The starting design is a 67-residue helical minibinder that sits with its second and third helices against its target, the ProP effector from Xenorhabdus. Nothing here is measured in a lab: the structures and the effects on binding are all computational predictions.

Target sequence: MATREEKKQAAREARTLLEGFWPTLFCYRVPRPLKVGVLDDLISDAKARGLPFDKEILREALVNYTVRYRYQKTLAKGGKRYGLDGKADGVVTDEQQAYAKGLIIQRDAKAALAKNLNK

Starting design: MTEEEIEEEVRRQKEEFRKGTLTSKEAAKALLREFRIAASLPPSKSARYMEELIEAWHEGEAVAAAQ

Predicted starting complex, target first:
Amino acid sequence: MATREEKKQAAREARTLLEGFWPTLFCYRVPRPLKVGVLDDLISDAKARGLPFDKEILREALVNYTVRYRYQKTLAKGGKRYGLDGKADGVVTDEQQAYAKGLIIQRDAKAALAKNLNK
Amino acid sequence: MTEEEIEEEVRRQKEEFRKGTLTSKEAAKALLREFRIAASLPPSKSARYMEELIEAWHEGEAVAAAQ
């Protein structure tokens, strides 16, 4: 069971990992939709570069990145997906966009409810 | 941290990597910590330290594989 401090540390590590080693693609402040299959690309590139990042740490970092509100909002807007080289590779499908819109609606409704309860 | 303190810390971590006793997960966490520590240095020097750390990791991997 992870403590609050352990969760914060894991989040800092995920950001350092993605923005530090793949800065062309990953930007937590202004994220873009990720290419389908980007995890396989990360695993291959980390292996090619001799980095000590296995599938598990890379997957967990991607989960950290993609669950964020700002990331889901970019999926909800739709458009192109981007690979490790920063170039367009694929698109956000209508189904994927609709799913992300649903998540955004839930989060916005929860935030509005919390604001009304505090008022 | 001063540049001298950062250099000493990087030297310490390189020796730890060379021992070959760290798991991949432990080495990953250590490398990320060193990346953050060295981020305050000029980019060329920070990059050199990261290359040295990765090389030390490979040396440690070779030691572990020989056992």

Binder helix 2 supplies most of the interface. Its A27, A28 and L31 gather around P52 and F53 in a target loop, with L31 also reaching F21. Binder L32 lies among target E13, T16, L17, F21 and F53, while binder F35 and R36 rest on the helical surface around T16. From helix 3, the binder's I54, W57 and H58 meet the target loop at L51, P52 and G50, respectively. Each variant is built on the working design, meaning the best so far, and compared with it.

Binder A27 touches target P52, L31 touches F21, P52 and F53, and F35 covers T16, G20 and F21. What do A27V, L31F and F35T together do to the strength of the complex?

Prediction: They strengthen it. V27 and F31 keep the same partners, while T35 loses G20. Nearby, binder W57 gains target L51, and binder H58 loses its hydrogen bond to the G50 backbone. Larger nonpolar groups may fit better around P52, but this variant cannot assign credit to any one substitution. All three enter the working design.

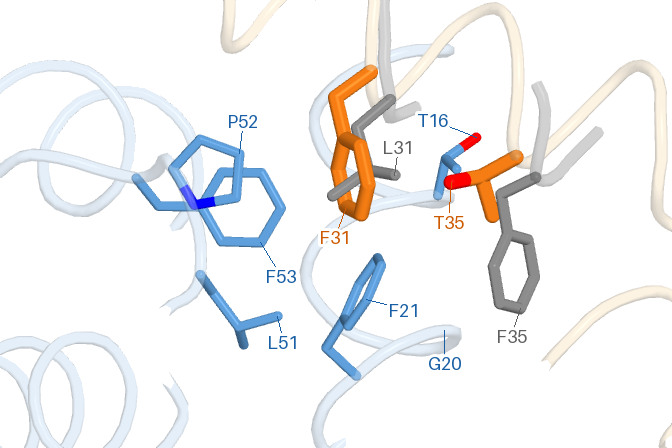
Binder L31F and F35T, with old side chains in gray, new ones in orange, and target T16, G20, F21, L51, P52 and F53 in blue. Here and below, any dashes link polar atoms that lie close in one sampled model; the text follows the consensus of the predictions, so the two can differ.

Binder I54 now only grazes target G50 and L51. With I54L, is binding tightened or loosened?

Prediction: Tightened, by the look of it. L54 settles against target P52. Leucine is the same size as isoleucine but branches farther from the backbone, which probably helps it meet the proline ring. I54L is carried forward.

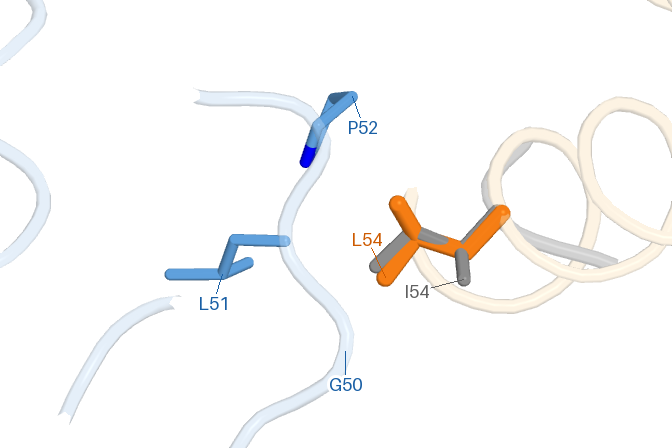
Binder I54L beside target G50, L51 and P52.

Binder V27 rests on target P52, A28 on F53 and I57, and F31 on F21, P52 and F53. Does a variant with V27I, A28I and F31V bind better or worse than the working design?

Prediction: Far worse. The binder adopts a different pose, with I28 against target T16, G20 and F21, I27 just brushing T16, and V31 no longer reaching F53. Extra bulk at 28 and less at 31 may spoil the original fit, though their effects cannot be separated. The working design stays as it is.

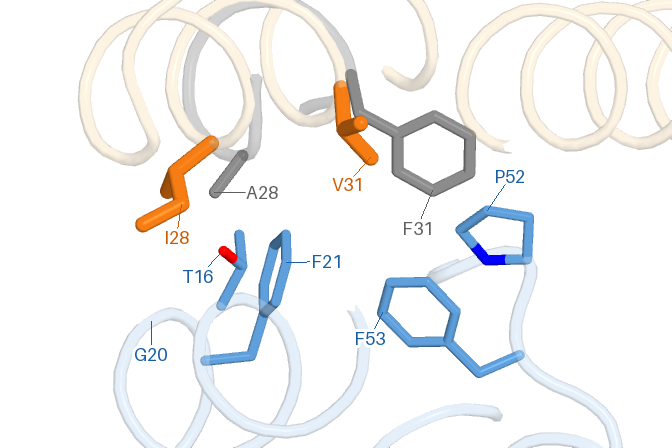
F31V and A28I, with the old binder laid onto the new pose, near target T16, G20, F21, P52 and F53.

Binder R36 lies against target T16 and R12, close to the latter's like charge. What does R36H do to the strength of the complex?

Prediction: It weakens it. H36 makes only glancing contact with T16. Separating positive charges sounds helpful, but the packing offered by arginine's long side chain seems to matter more. R36 stays.

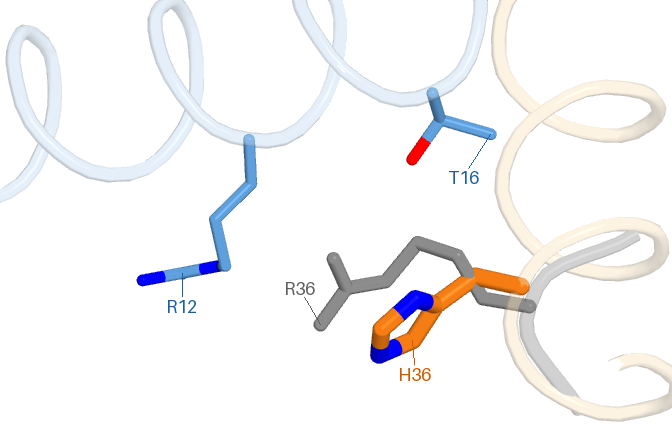
Binder R36H beside target R12 and T16.

Binder T35 contacts target T16 and F21. With T35F, which restores the starting residue, is binding tightened or loosened?

Prediction: Tightened, it appears. F35 covers G20 as well as T16 and F21, while binder F31 gains target L51 and binder L32 gains F21. Glycine has no side chain, so G20 probably leaves a hollow that a flat ring can fill. This suggests that the first variant came out ahead in spite of F35T. F35 joins the working design.

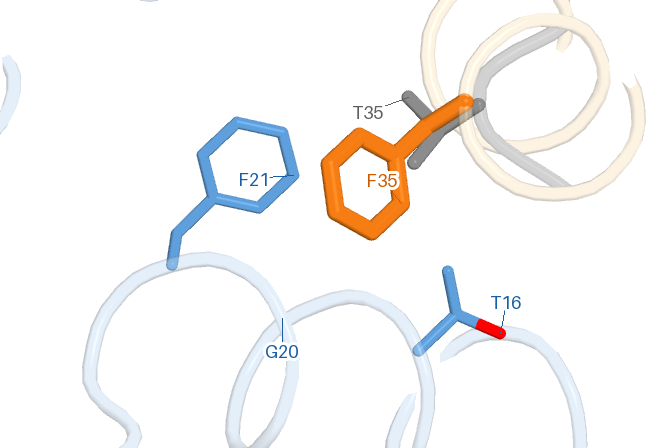
Binder T35F against target T16, G20 and F21.

Binder A28 touches target F53 and I57, F31 touches F21, L51, P52 and F53, and W57 touches L51 and P52. Does the variant combining A28I, F31Y and W57S bind better or worse?

Prediction: Much worse. No reliable bound arrangement emerges, so there are no new contacts to interpret. Crowding at 28, a hydroxyl in a nonpolar site at 31 and the loss of a ring at 57 are all possible causes. None of the substitutions is kept.

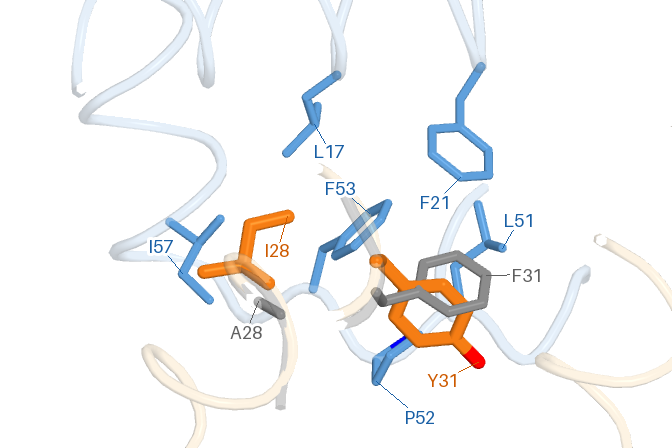
Binder F31Y and A28I with target L17, F21, L51, P52, F53 and I57.

Binder F31 spans target F21 and the loop residues L51, P52 and F53. What does F31L alone do to the strength of the complex?

Prediction: It weakens it. L31 holds on to F21 and P52 but lets go of L51 and F53. Neighboring contacts shift, and binder H58 regains its hydrogen bond to target G50 without making up the difference. The broader phenyl ring likely bridges helix and loop better than leucine can, and F31 remains.

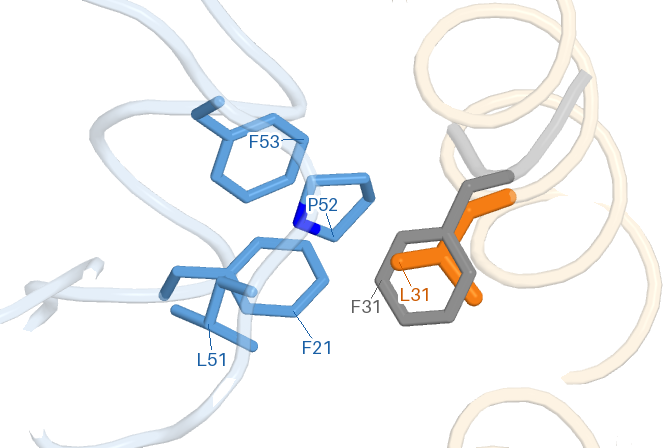
Binder F31L among target F21, L51, P52 and F53.

Binder V27 and L54 both lean on target P52, while L32 sits among E13, T16, L17, F21 and F53. With V27A, L32I and L54I, is binding tightened or loosened?

Prediction: Loosened, and by a lot. A27 hardly reaches P52, I54 moves over to G50 and L51, and I32 loses F21. The H58 hydrogen bond appears again. Thinning the packing around P52 from both binder helices at once is a plausible cause. The variant is set aside.

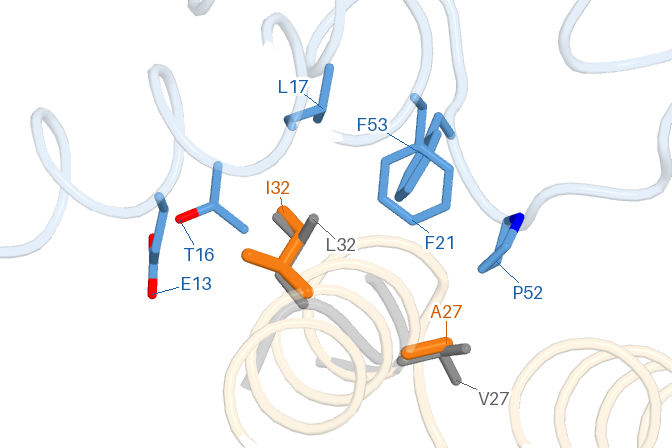
Binder L32I and V27A with target E13, T16, L17, F21, P52 and F53.

Binder L32 reaches from target E13, T16 and L17 across to F21 and F53. Does L32I on its own bind better or worse than the working design?

Prediction: Neither, it's about the same. I32 gives up F21 but keeps its other partners, and binder R36 slips off target T16. The site seems to accept either isomer, which points toward the substitutions at 27 and 54 as the main trouble in the previous variant. L32 is retained.

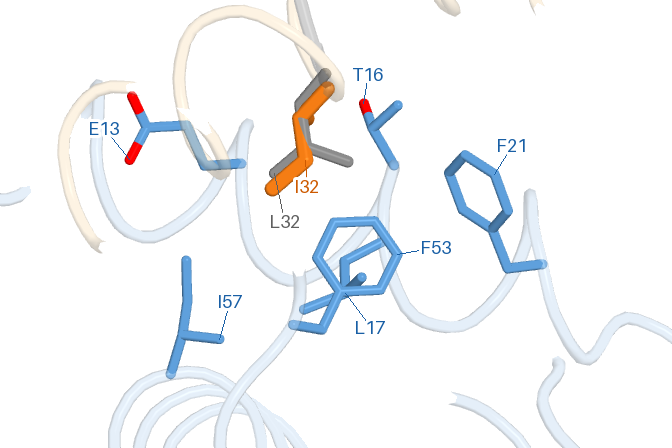
Binder L32I among target E13, T16, L17, F21, F53 and I57.

Binder W57 lies over target L51 and P52. What does W57F do to the strength of the complex?

Prediction: Nothing notable. F57 keeps P52 and loses L51, but binder L54 picks up L51 and binder H58 hydrogen-bonds to the target's G50 backbone. These adjustments may offset the smaller ring. The working design keeps W57.

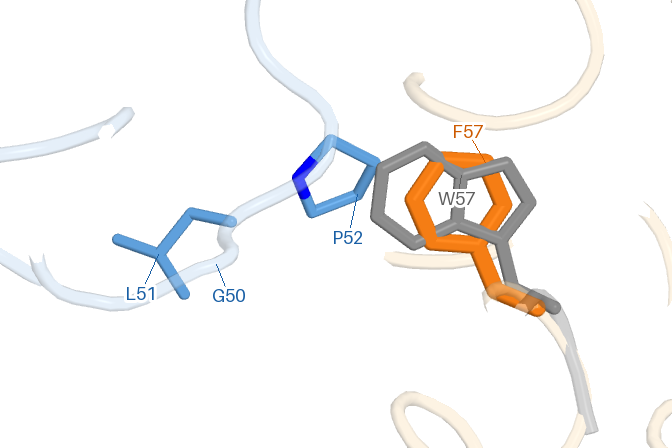
Binder W57F beside target G50, L51 and P52.

Tyrosine can also replace the tryptophan that covers target L51 and P52. With W57Y, is binding tightened or loosened?

Prediction: Seemingly neither. Y57 rests on P52, and binder L54 and H58 adjust as they do with phenylalanine. An aromatic face against the proline appears to be enough, with no evident benefit from the hydroxyl. W57 again stays.

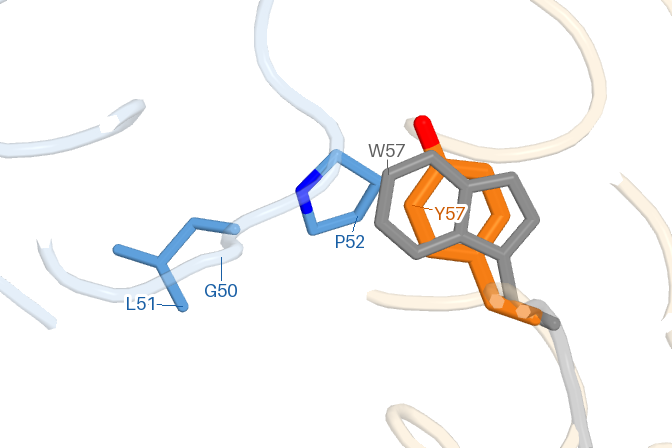
Binder W57Y beside target G50, L51 and P52.

Binder V27 sits against target P52. Does the variant with only V27A bind better or worse?

Prediction: Worse; modelled binding drops. A27 scarcely meets P52, and binder L54 shifts from P52 to L51, although the H58 hydrogen bond forms. Valine's extra methyl groups probably help keep the proline enclosed. V27 is kept.

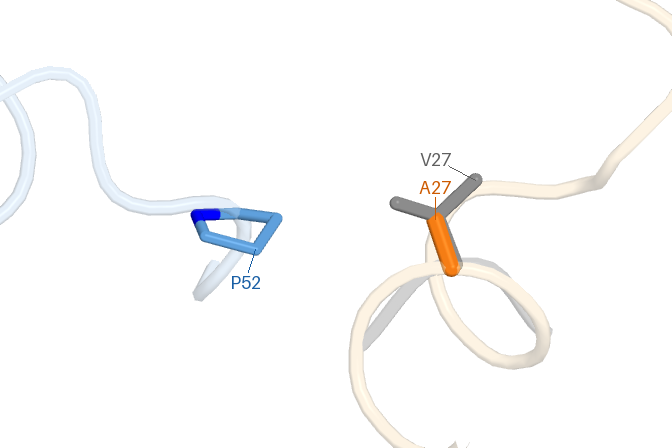
Binder V27A next to target P52.

Binder F31 nestles among target F21, L51, P52 and F53. What does F31W do to the strength of the complex?

Prediction: It weakens it sharply. The binder can no longer be placed on the target with any certainty. Tryptophan's double ring is likely too large for this site, so with leucine also falling short, the preferred size range looks narrow. F31 stays.

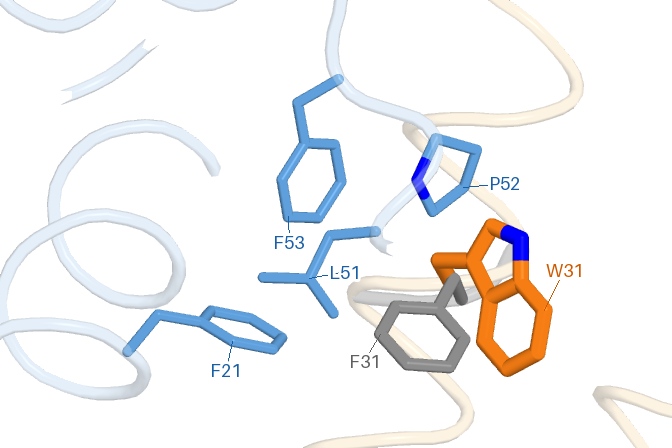
Binder F31W with target F21, L51, P52 and F53.

Binder F35 lies across target T16, G20 and F21. With F35N, is binding tightened or loosened?

Prediction: Greatly loosened, by the look of it. N35 touches only F21. Like threonine, asparagine is small and polar, and it presumably leaves the surface over G20 unfilled. The working design keeps F35.

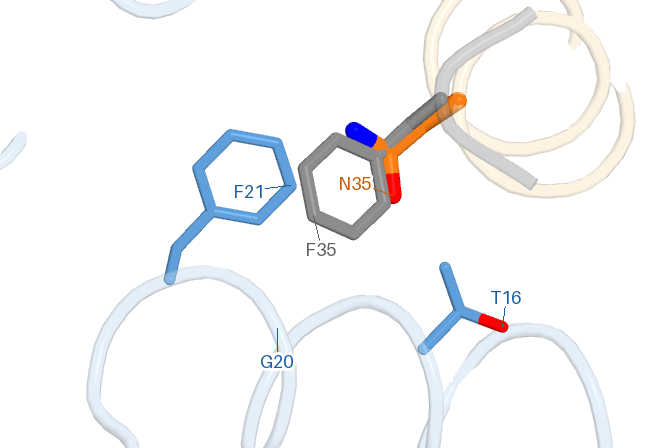
Binder F35N against target T16, G20 and F21.

Binder V27 touches target P52, F31 spans F21 and the loop from L51 to F53, and L32 meets E13, T16, L17, F21 and F53. Does a variant with V27A, F31L and L32I bind better or worse?

Prediction: Worse; binding is expected to drop. A27 still touches P52 here, but L31 loses L51, I32 loses F21, and binder L54 leaves P52. A new salt bridge from binder K25 to target D54 does not rescue the variant. The result agrees with V27A and F31L taken singly, and nothing is carried forward.

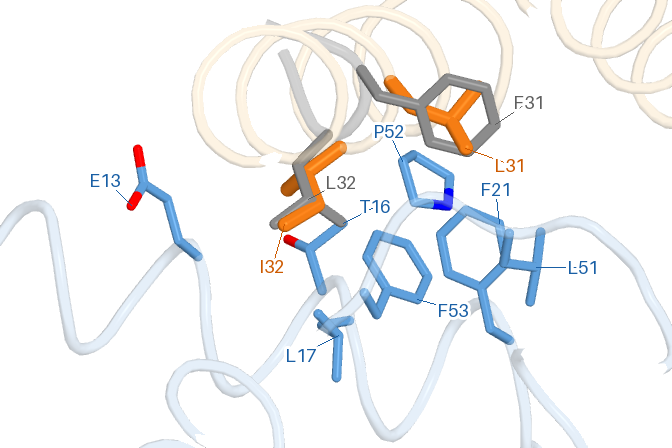
Binder L32I and F31L with target E13, T16, L17, F21, L51, P52 and F53.

In binder helix 1, E9 and Q13 have no lasting contact with the target, while K29 in helix 2 rests against the target's E13. What do E9A, Q13E and K29R do to the strength of the complex?

Prediction: Nothing notable. The helix 1 positions stay out of the interface, and R29 keeps the contact with target E13 while adding a salt bridge. Charge pairs exposed to water often bring little net gain, which may be the case here. The working design is unchanged.

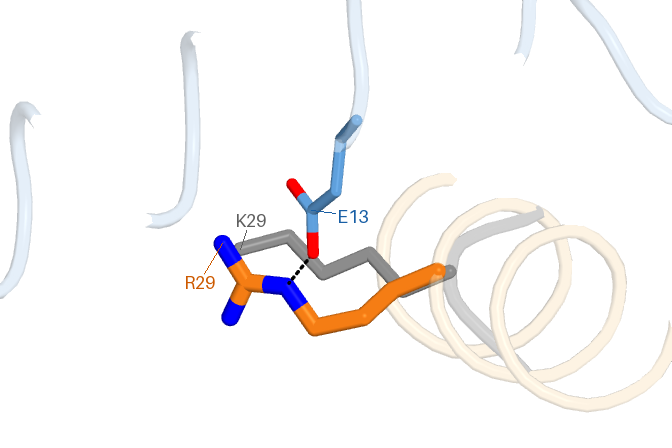
Binder K29R beside target E13.

Binder K29 lays its long side chain against target E13. With K29N, is binding tightened or loosened?

Prediction: Loosened considerably. N29 makes no consistent contact with the target, and the binder takes up another pose. Length and positive charge, shared by lysine and arginine, may help position helix 2, although the lost contact alone does not explain so large a drop. K29 stays.

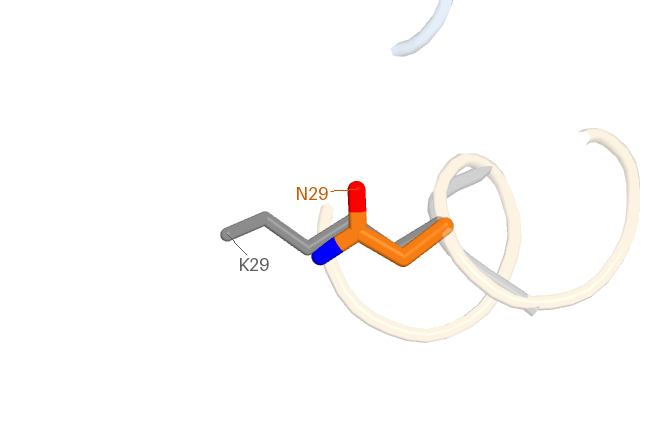
Binder K29N, with the old binder laid onto the new pose and no target residue near enough to draw.

The best design overall is the working design reached with T35F, which differs from the start by A27V, L31F and I54L. It is predicted to bind far better than the starting design, and its interface is modelled with confidence.

Final design: MTEEEIEEEVRRQKEEFRKGTLTSKEVAKAFLREFRIAASLPPSKSARYMEELLEAWHEGEAVAAAQ

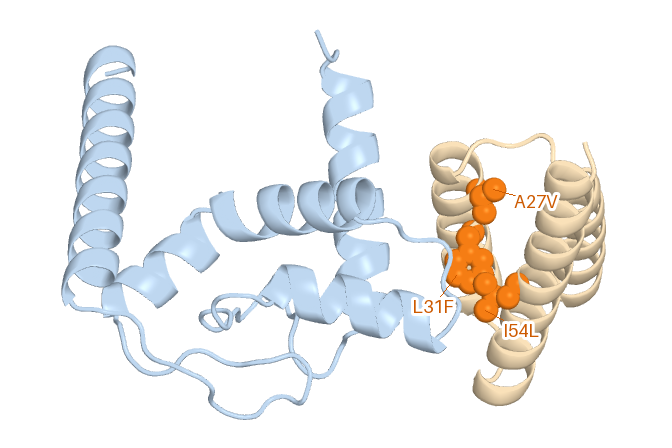
The whole final complex, with the target in pale blue, the binder in pale orange, and the side chains changed by A27V, L31F and I54L as orange spheres.

The predictions favor a binder that surrounds target P52 with closely fitting nonpolar side chains. On the binder, that means valine over alanine at 27, leucine over isoleucine at 54, and an aromatic ring at 57, where tryptophan, phenylalanine and tyrosine do about equally well. Phenylalanine is preferred at 31, linking the target's loop to F21, and at 35, covering target G20. Binder position 32 takes leucine or isoleucine, while long, positively charged residues suit the edge: lysine or arginine at 29 and arginine at 36.

The predictions argue against leucine or tryptophan at 31, small polar residues at 35, asparagine at 29 and histidine at 36. Alanine is the safer choice at 28, although isoleucine appears there only alongside other substitutions. On this target, an added hydrogen bond or salt bridge is not expected to make up for lost packing around P52 and F21.